Redesigning a minibinder against archaeal RNA polymerase subunit H, one edit at a time

The target is subunit H of the archaeal DNA-directed RNA polymerase, the enzyme that copies DNA into RNA; the chain used here may be only one domain of it.

Target sequence: MSKQPEHNLVPKHEVLSEEESKKFFESTGLSPDQLPKINSNDAAIKAQKAEAGRVVKITRKSDVDGKSELVYYRVVPE

The site combines several surfaces. F24, S27 and T28 lie at a helix, followed by a loop running through G29, L30, D33, Q34, L35 and P36. Next to these is a strand, L70 to R74, with R60 on another strand and a polar, acidic loop from S62 to D65. So there are greasy patches (L30, L35, P36, L70, Y72) with charges close by.

The binder is an 82-residue minibinder.

Starting design: GSRRFLVEVDKRENEIMLSIETNGMRVPLFPAYVKSISREYKEAVARRWAREVRRAGFTKVTEAMLLAAMENDDGRGYINIQ

Structure prediction before any mutation:
């Protein structure tokens, strides 16, 4: 894996499995249309070769203390 | 099931997060990172989020509702969206 040197810091992007993504939508009652999108060719997830419909869990570390984490979600569009 | 938007203002991180609460779960969706937690930056975030949530089908949520949710003393505001 390579991290792009031209970026300062890129939050961690975890492409959830097909099963985990399905469970996410079932448990939340949300549809893919209701999540913000991230393209499968985005530099942060390109190497993971995400299929449409996969949820992407994004974890960003605190700019203040470098320890606390913020998690948020995207979906790979059709 | 009932659904609510939750707006969390973190003055320490200069960060505002829009999440949806559904089925007892909090699902963070839209982070916003600002230079400061000021009225001007809150207004800009609320304007952007109003467009995003309407695009996602939550058409009853307005800029004014989002901005009001950012103004709570404890940094947490709710918007009912059923």
């Amino acid at each position: 894996m390579s991290k792009q040197p031209e970026h300062n810091l890129v939050p961690k992007h975890e492409v959830l499995s097909e099963e985990e993504s399905k469970k996410f939508f079932e448990s939340t009652g949300l549809s893919p249309d209701q999540l913000p999108k991230i393209n499968s060719n985005d530099a942060a997830i390109k190497a993971q070769k995400a299929e449409a419909g996969r949820v992407v869990k994004i974890t960003r570390k605190s700019d203040v203390d470098g320890k606390s984490e913020l998690v948020y979600y995207r979906v790979v569009p059709e | 099931g009932s659904r609510r938007f939750l707006v969390e203002v973190d003055k320490r991180e200069n960060e505002i997060m829009l999440s949806i609460e559904t089925n007892g779960m909090r699902v963070p969706l839209f982070p916003a990172y600002v230079k400061s937690i000021s009225r001007e930056y809150k207004e800009a975030v609320a304007r952007r989020w109003a467009r995003e949530v309407r695009r996602a089908g939550f058409t009853k949520v307005t800029e004014a509702m989002l901005l009001a949710a950012m103004e709570n003393d404890d940094g947490r505001g709710y918007i009912n969206i059923q």

Its strand 3, from M25 to Y33, does much of the work: V27 sits against F24, T28 and L30, P28 pairs backbone to backbone with Y73, and F30 meets P36. On strand 2, E15 and M17 both touch L70. Structures and outcomes alike are computed: every change in binding below is a prediction, not a measurement. Each step makes one edit to the parent, meaning the best design so far.

1. Step 1 is E13D. Following E13D, this binder is predicted to bind the target as strongly as before, so the parent stays. E13 is in a binder loop facing the target's acidic loop, where it hydrogen-bonds to S62, lies against V64 and sits near D65, a like charge. D13 keeps the S62 bond but loses the other two contacts. Perhaps the shorter acid gives up some contact and some repulsion together.

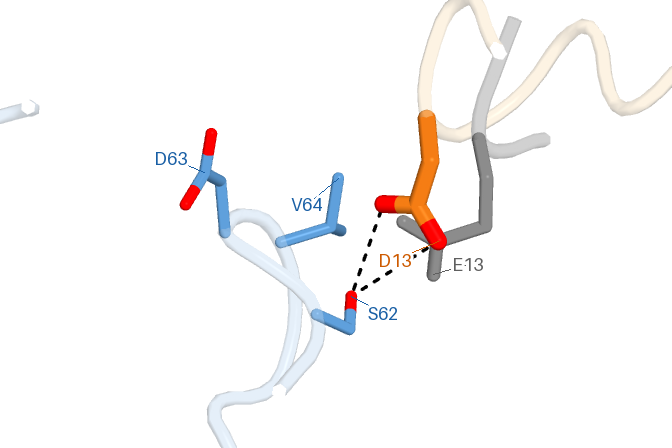
Close-up of E13D, with the old side chain in gray, the new one in orange and target residues S62, D63 and V64 in blue. In every panel, a dashed line is a polar contact in that particular model; a bond that most other predictions lack is treated as absent in the text.

2. Step 2 is R12Q. The edit is predicted to render the binder neither more nor less potent at binding the target, and the parent is unchanged. R12, in the same binder loop, only grazes the target's V64, and Q12 makes no lasting contact at all. With so little contact to begin with, there is probably little to lose.

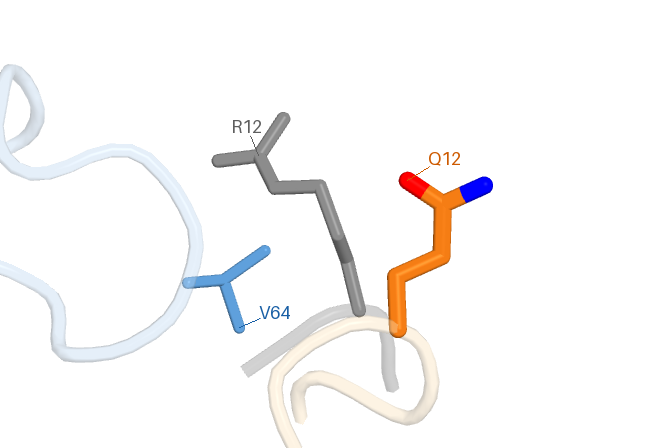
Close-up of R12Q, with the target's V64 drawn.

3. Step 3 is L29Y. With this edit, the binder likely ranks alongside the parent, which is kept. L29 is on strand 3, its side chain against the target's P36 and its backbone hydrogen-bonded to R74. Y29 keeps both contacts, adds L35, and its side chain hydrogen-bonds to the backbone of Q34. Elsewhere, Y33 loses its contact with L70. The aromatic ring seems to suit this partly greasy spot about as well as leucine, without a predicted gain.

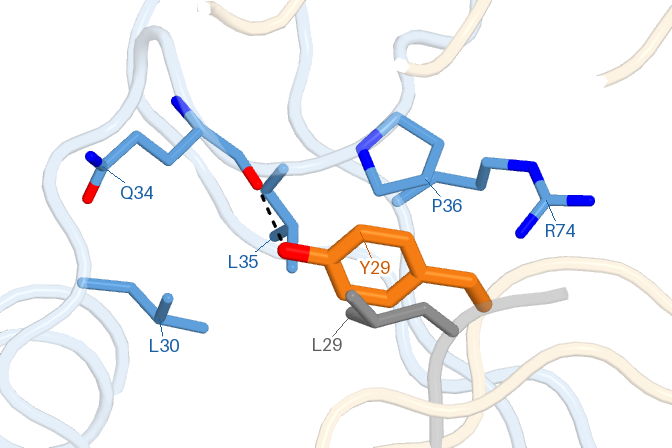
Close-up of L29Y, with target residues L30, Q34, L35, P36 and R74 drawn.

4. Step 4 is M25N. The M25N variant's engagement with the target likely fades, and the parent stays. M25, at the start of strand 3, rests against S27 and T28 at the target's helix. For N25 the model finds no placement it can trust, so there are no new contacts to read. A plausible reason is that asparagine is shorter and more polar, and so fills this spot less well than methionine.

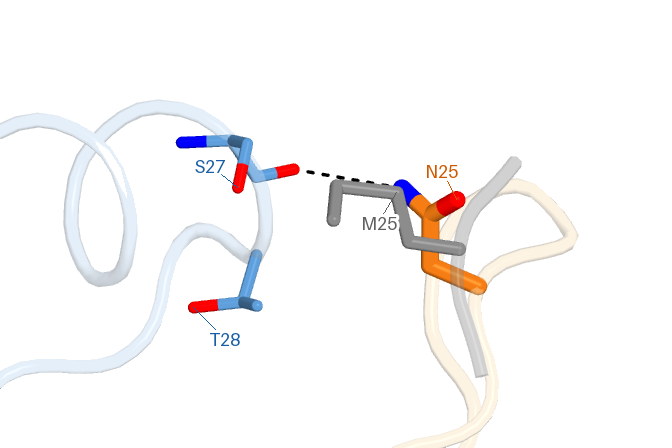
Close-up of M25N, with target residues S27 and T28 drawn.

5. Step 5 is R3N. Following R3N, this binder is expected to bind the target as strongly as before; the parent is retained. R3 is on strand 1, and its side chain hydrogen-bonds to the backbone of the target's G29. N3 is too short to keep a stable contact there. The bond disappears without a predicted cost, which suggests it contributes little.

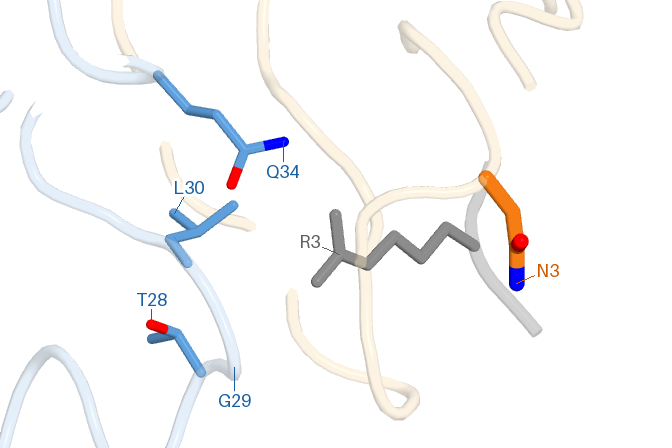
Close-up of R3N, with target residues T28, G29, L30 and Q34 drawn.

6. Step 6 is P31I. The edit is predicted to render the binder less potent at binding the target, so the parent stays. P31, on strand 3, lies against L70 and Y72 on the target's strand. I31 is also greasy, but its position is not predicted with confidence. Lost greasiness can't be the explanation; more likely the bulkier side chain fits less well.

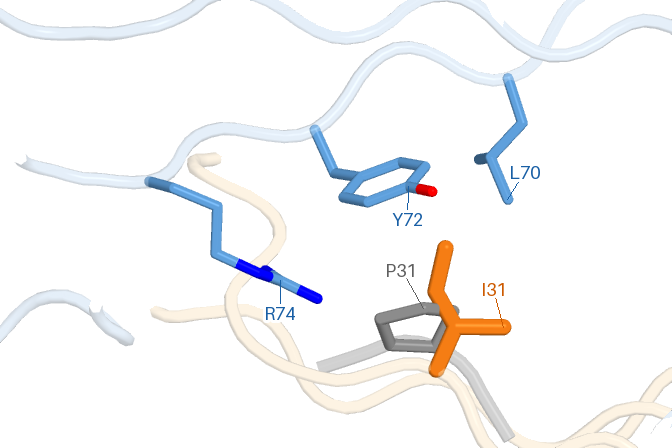
Close-up of P31I, with target residues L70, Y72 and R74 drawn.

7. Step 7 is L29E. With this edit, the binder likely ranks far below the parent, which is kept. This is the position where tyrosine was tolerated in step 3. Leucine touches P36 there, while its backbone bonds to R74. E29 has no reliable predicted placement. The likely problem is a negative charge put where the target offers a largely greasy surface, something neither leucine nor tyrosine does.

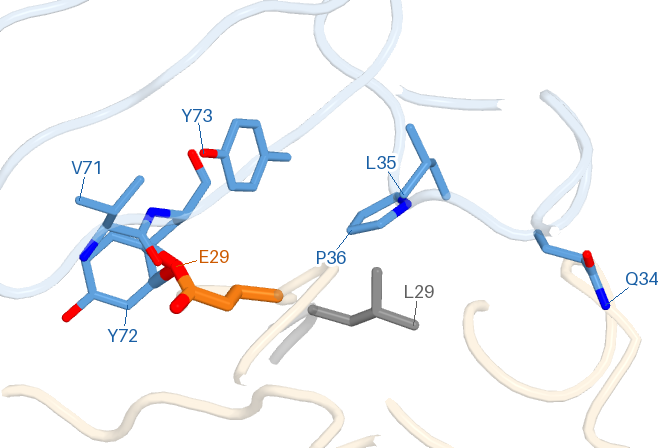
Close-up of L29E, with target residues Q34, L35, P36, V71, Y72 and Y73 drawn.

8. Step 8 is P31W. The P31W variant's engagement with the target likely fades, and the parent stays. The proline's contacts with L70 and Y72 are again the ones at stake, and the model is unsure where W31 goes. Tryptophan is greasy and aromatic but much larger than proline, so size is again the simplest suspect.

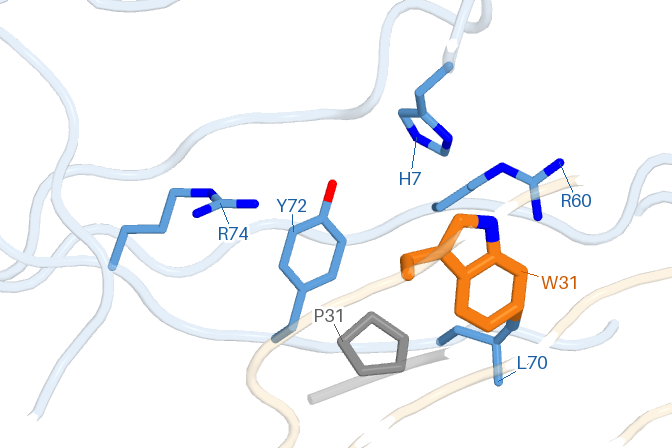
Close-up of P31W, with target residues H7, R60, L70, Y72 and R74 drawn.

9. Step 9 is Q82N. Following Q82N, this binder is predicted to bind the target as strongly as before, and the parent is unchanged. Residue 82 is the binder's last, on strand 4, and has no lasting contact with the target as either glutamine or asparagine. The R3 bond to G29's backbone is missing from this model, again without a predicted penalty. A small polar swap away from the target would be expected to matter little.

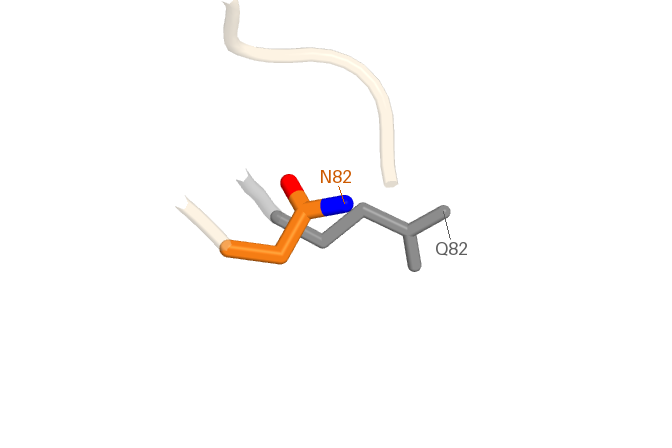
Close-up of Q82N, where no target residue is close enough to be drawn.

10. Step 10 is R3S. The edit is expected to render the binder neither more nor less potent at binding the target; the parent is retained. As with asparagine in step 5, the small S3 loses the arginine's hydrogen bond to G29's backbone and replaces it with nothing stable. Two short polar side chains now give the same result, which supports the idea that this bond is dispensable in the predictions.

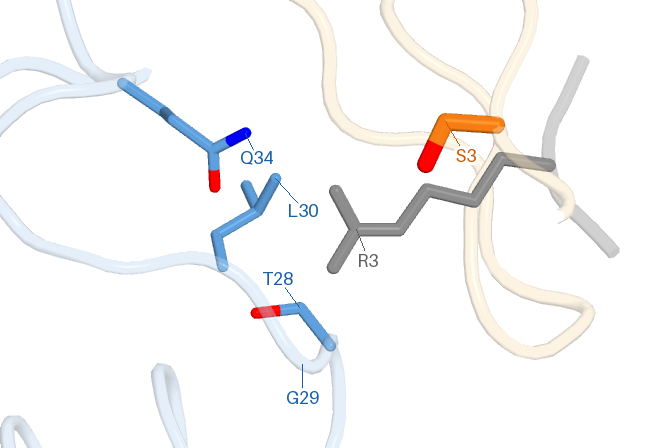
Close-up of R3S, with target residues T28, G29, L30 and Q34 drawn.

11. Step 11 is M17E. With this edit, the binder likely ranks alongside the parent, which stays. M17, on strand 2, sits against the target's L70. E17 contacts Y72 instead. Trading a greasy side chain for a charged one might be expected to hurt here, but the new contact may make up for the old one.

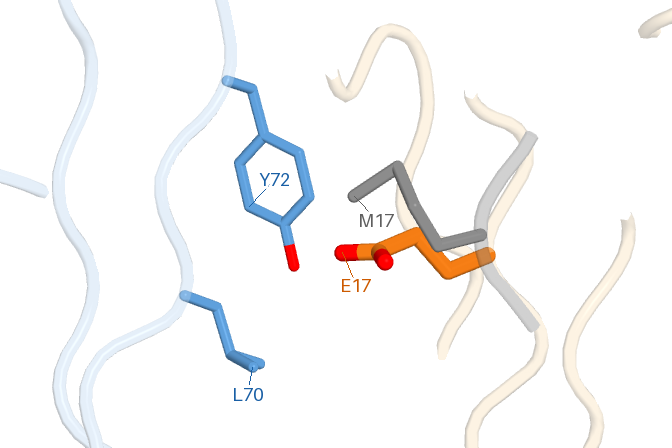
Close-up of M17E, with target residues L70 and Y72 drawn.

12. Step 12 is P31D. The P31D variant's engagement with the target likely fades, so the parent is kept. Proline's contacts with L70 and Y72 give way to an aspartate that the model cannot place confidently. Aspartate is not large, so bulk is a poor explanation this time; a charge facing greasy L70 is a likelier one. Isoleucine, tryptophan and aspartate have now all fallen short of proline here.

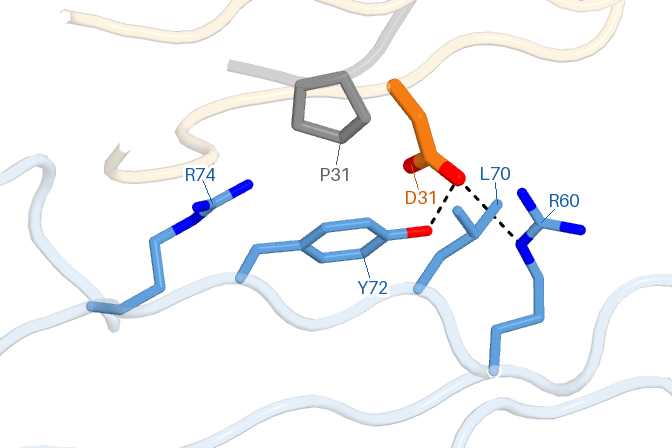
Close-up of P31D, with target residues R60, L70, Y72 and R74 drawn.

13. Step 13 is E15V. Following E15V, this binder is predicted to bind the target far more strongly, and it becomes the new parent. E15 is on strand 2, with its side chain against the target's L70. V15 is shorter and makes only slight contact with L70, so the contacts alone do not explain a gain this large. One inference is that removing a charge beside a greasy leucine helps more than the lost contact hurts.

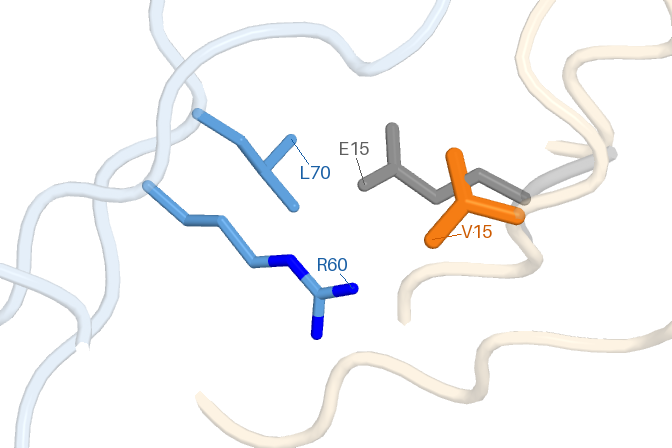
Close-up of E15V, with target residues R60 and L70 drawn.

14. Step 14 is Y33E, made on the parent that carries V15. The edit is predicted to render the binder far less potent at binding the target, so that parent stays. Y33, at the end of strand 3, lies against R60 and L70. E33 forms a salt bridge with R60 but loses L70 and comes near D63, a like charge. The new attraction apparently does not make up for the lost aromatic ring and the added repulsion.

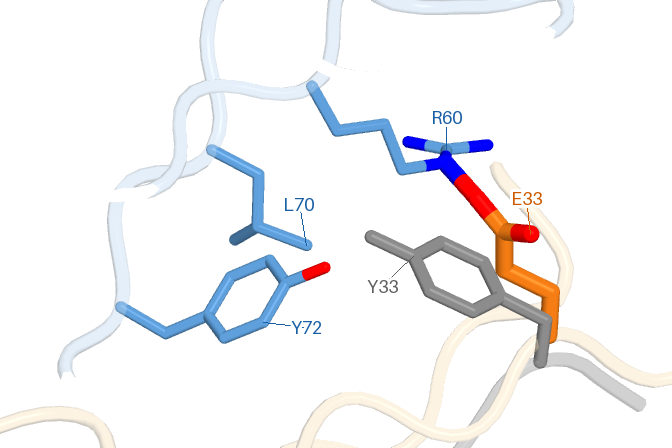
Close-up of Y33E on the parent carrying V15, with target residues R60, L70 and Y72 drawn.

15. Step 15 is A56M. With this edit, the binder likely ranks above the parent, and M56 is carried forward alongside V15. A56 is on helix 1 and touches only Q34 in the target's loop. M56 reaches Q34, L35 and P36. Elsewhere, P31 gains contact with L70 while Y33 loses it. The longer, greasy side chain probably helps by covering more of the loop.

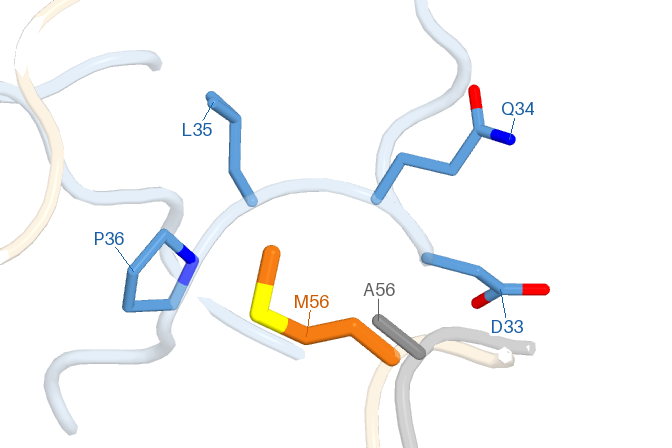
Close-up of A56M, with target residues D33, Q34, L35 and P36 drawn.

16. Step 16 is Y33E again, now on the parent with both V15 and M56. The variant's engagement with the target likely fades, and the parent stays. Y33 touches only R60 in this parent. E33 again gains the salt bridge to R60 and again sits near D63, while R12 loses its salt bridge with D65 and P31 its contact with L70. The same trade of ring for charge looks unfavorable in both backgrounds.

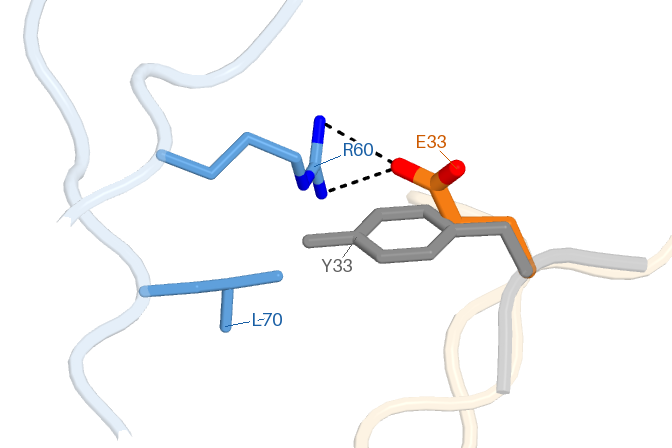
Close-up of Y33E on the parent carrying V15 and M56, with target residues R60 and L70 drawn.

17. Step 17 is E13L. Following E13L, this binder is expected to bind the target as strongly as before, and the parent is unchanged. E13 hydrogen-bonds to S62, lies against S62 and V64, and sits near D65. L13 gives all of that up and touches S68 instead. Losing the bond may be offset by losing the like charge near D65.

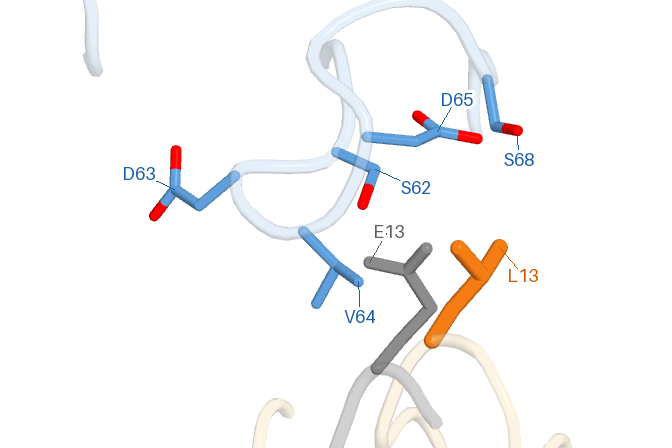
Close-up of E13L, with target residues S62, D63, V64, D65 and S68 drawn.

18. Step 18 is N14L. The edit is predicted to render the binder neither more nor less potent at binding the target, so the parent stays. N14, on strand 2, has no steady contact with the target, and neither does L14. Greasiness probably adds little where it meets no target surface.

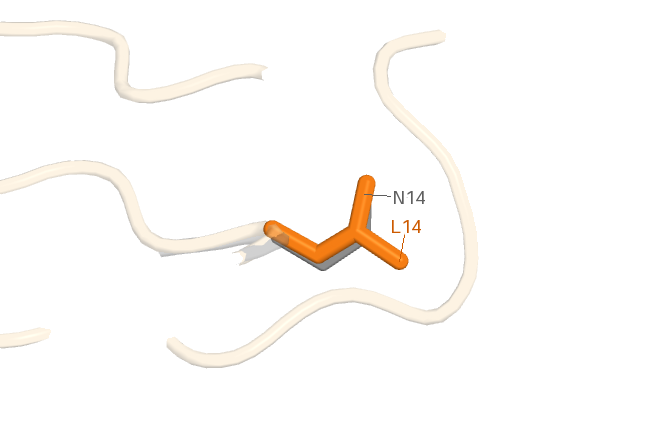
Close-up of N14L, where no target residue is close enough to be drawn.

The best design is therefore the start plus E15V and A56M, and it is predicted to bind far more strongly than the start.

Final design: GSRRFLVEVDKRENVIMLSIETNGMRVPLFPAYVKSISREYKEAVARRWAREVRRMGFTKVTEAMLLAAMENDDGRGYINIQ

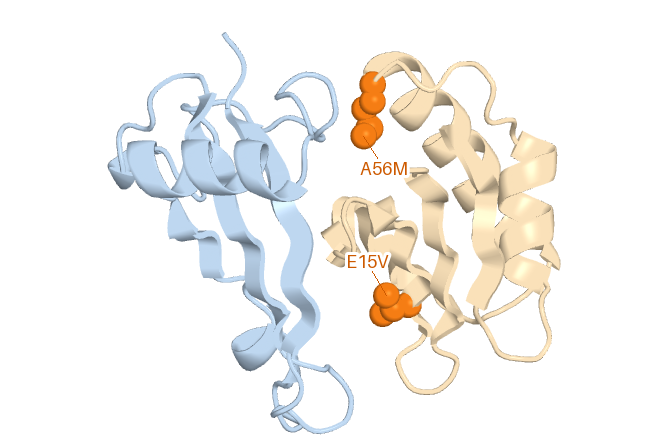
The whole final complex, with the target in pale blue, the binder in pale orange and the side chains that differ from the start as orange spheres.

What does this target want from a binder? The predictions favor a mostly greasy strand 3 laid along the target's L70 to R74 strand and the neighboring loop. Position 31 favors proline over everything tried, whether larger and greasy or charged. Position 29 accepts leucine or tyrosine, but glutamate is strongly disfavored. Position 25 favors methionine over asparagine against S27 and T28. Position 33 favors tyrosine by R60, and a salt bridge there is no substitute.

Around that core, valine is strongly favored over glutamate at position 15, near L70, though the contacts only partly say why. Position 56 favors a long, greasy methionine that reaches Q34, L35 and P36. Positions 3, 12 and 13 tolerate the changes tried, so their polar contacts look optional.

The main thing to avoid is an acid facing the greasy surface at 29 or 31, or replacing the tyrosine at 33. That is not a blanket rule, since glutamate at 17 is predicted to be harmless. V27, P28 and F30 also make central contacts, but no edit tests them, so their importance remains an inference from the model.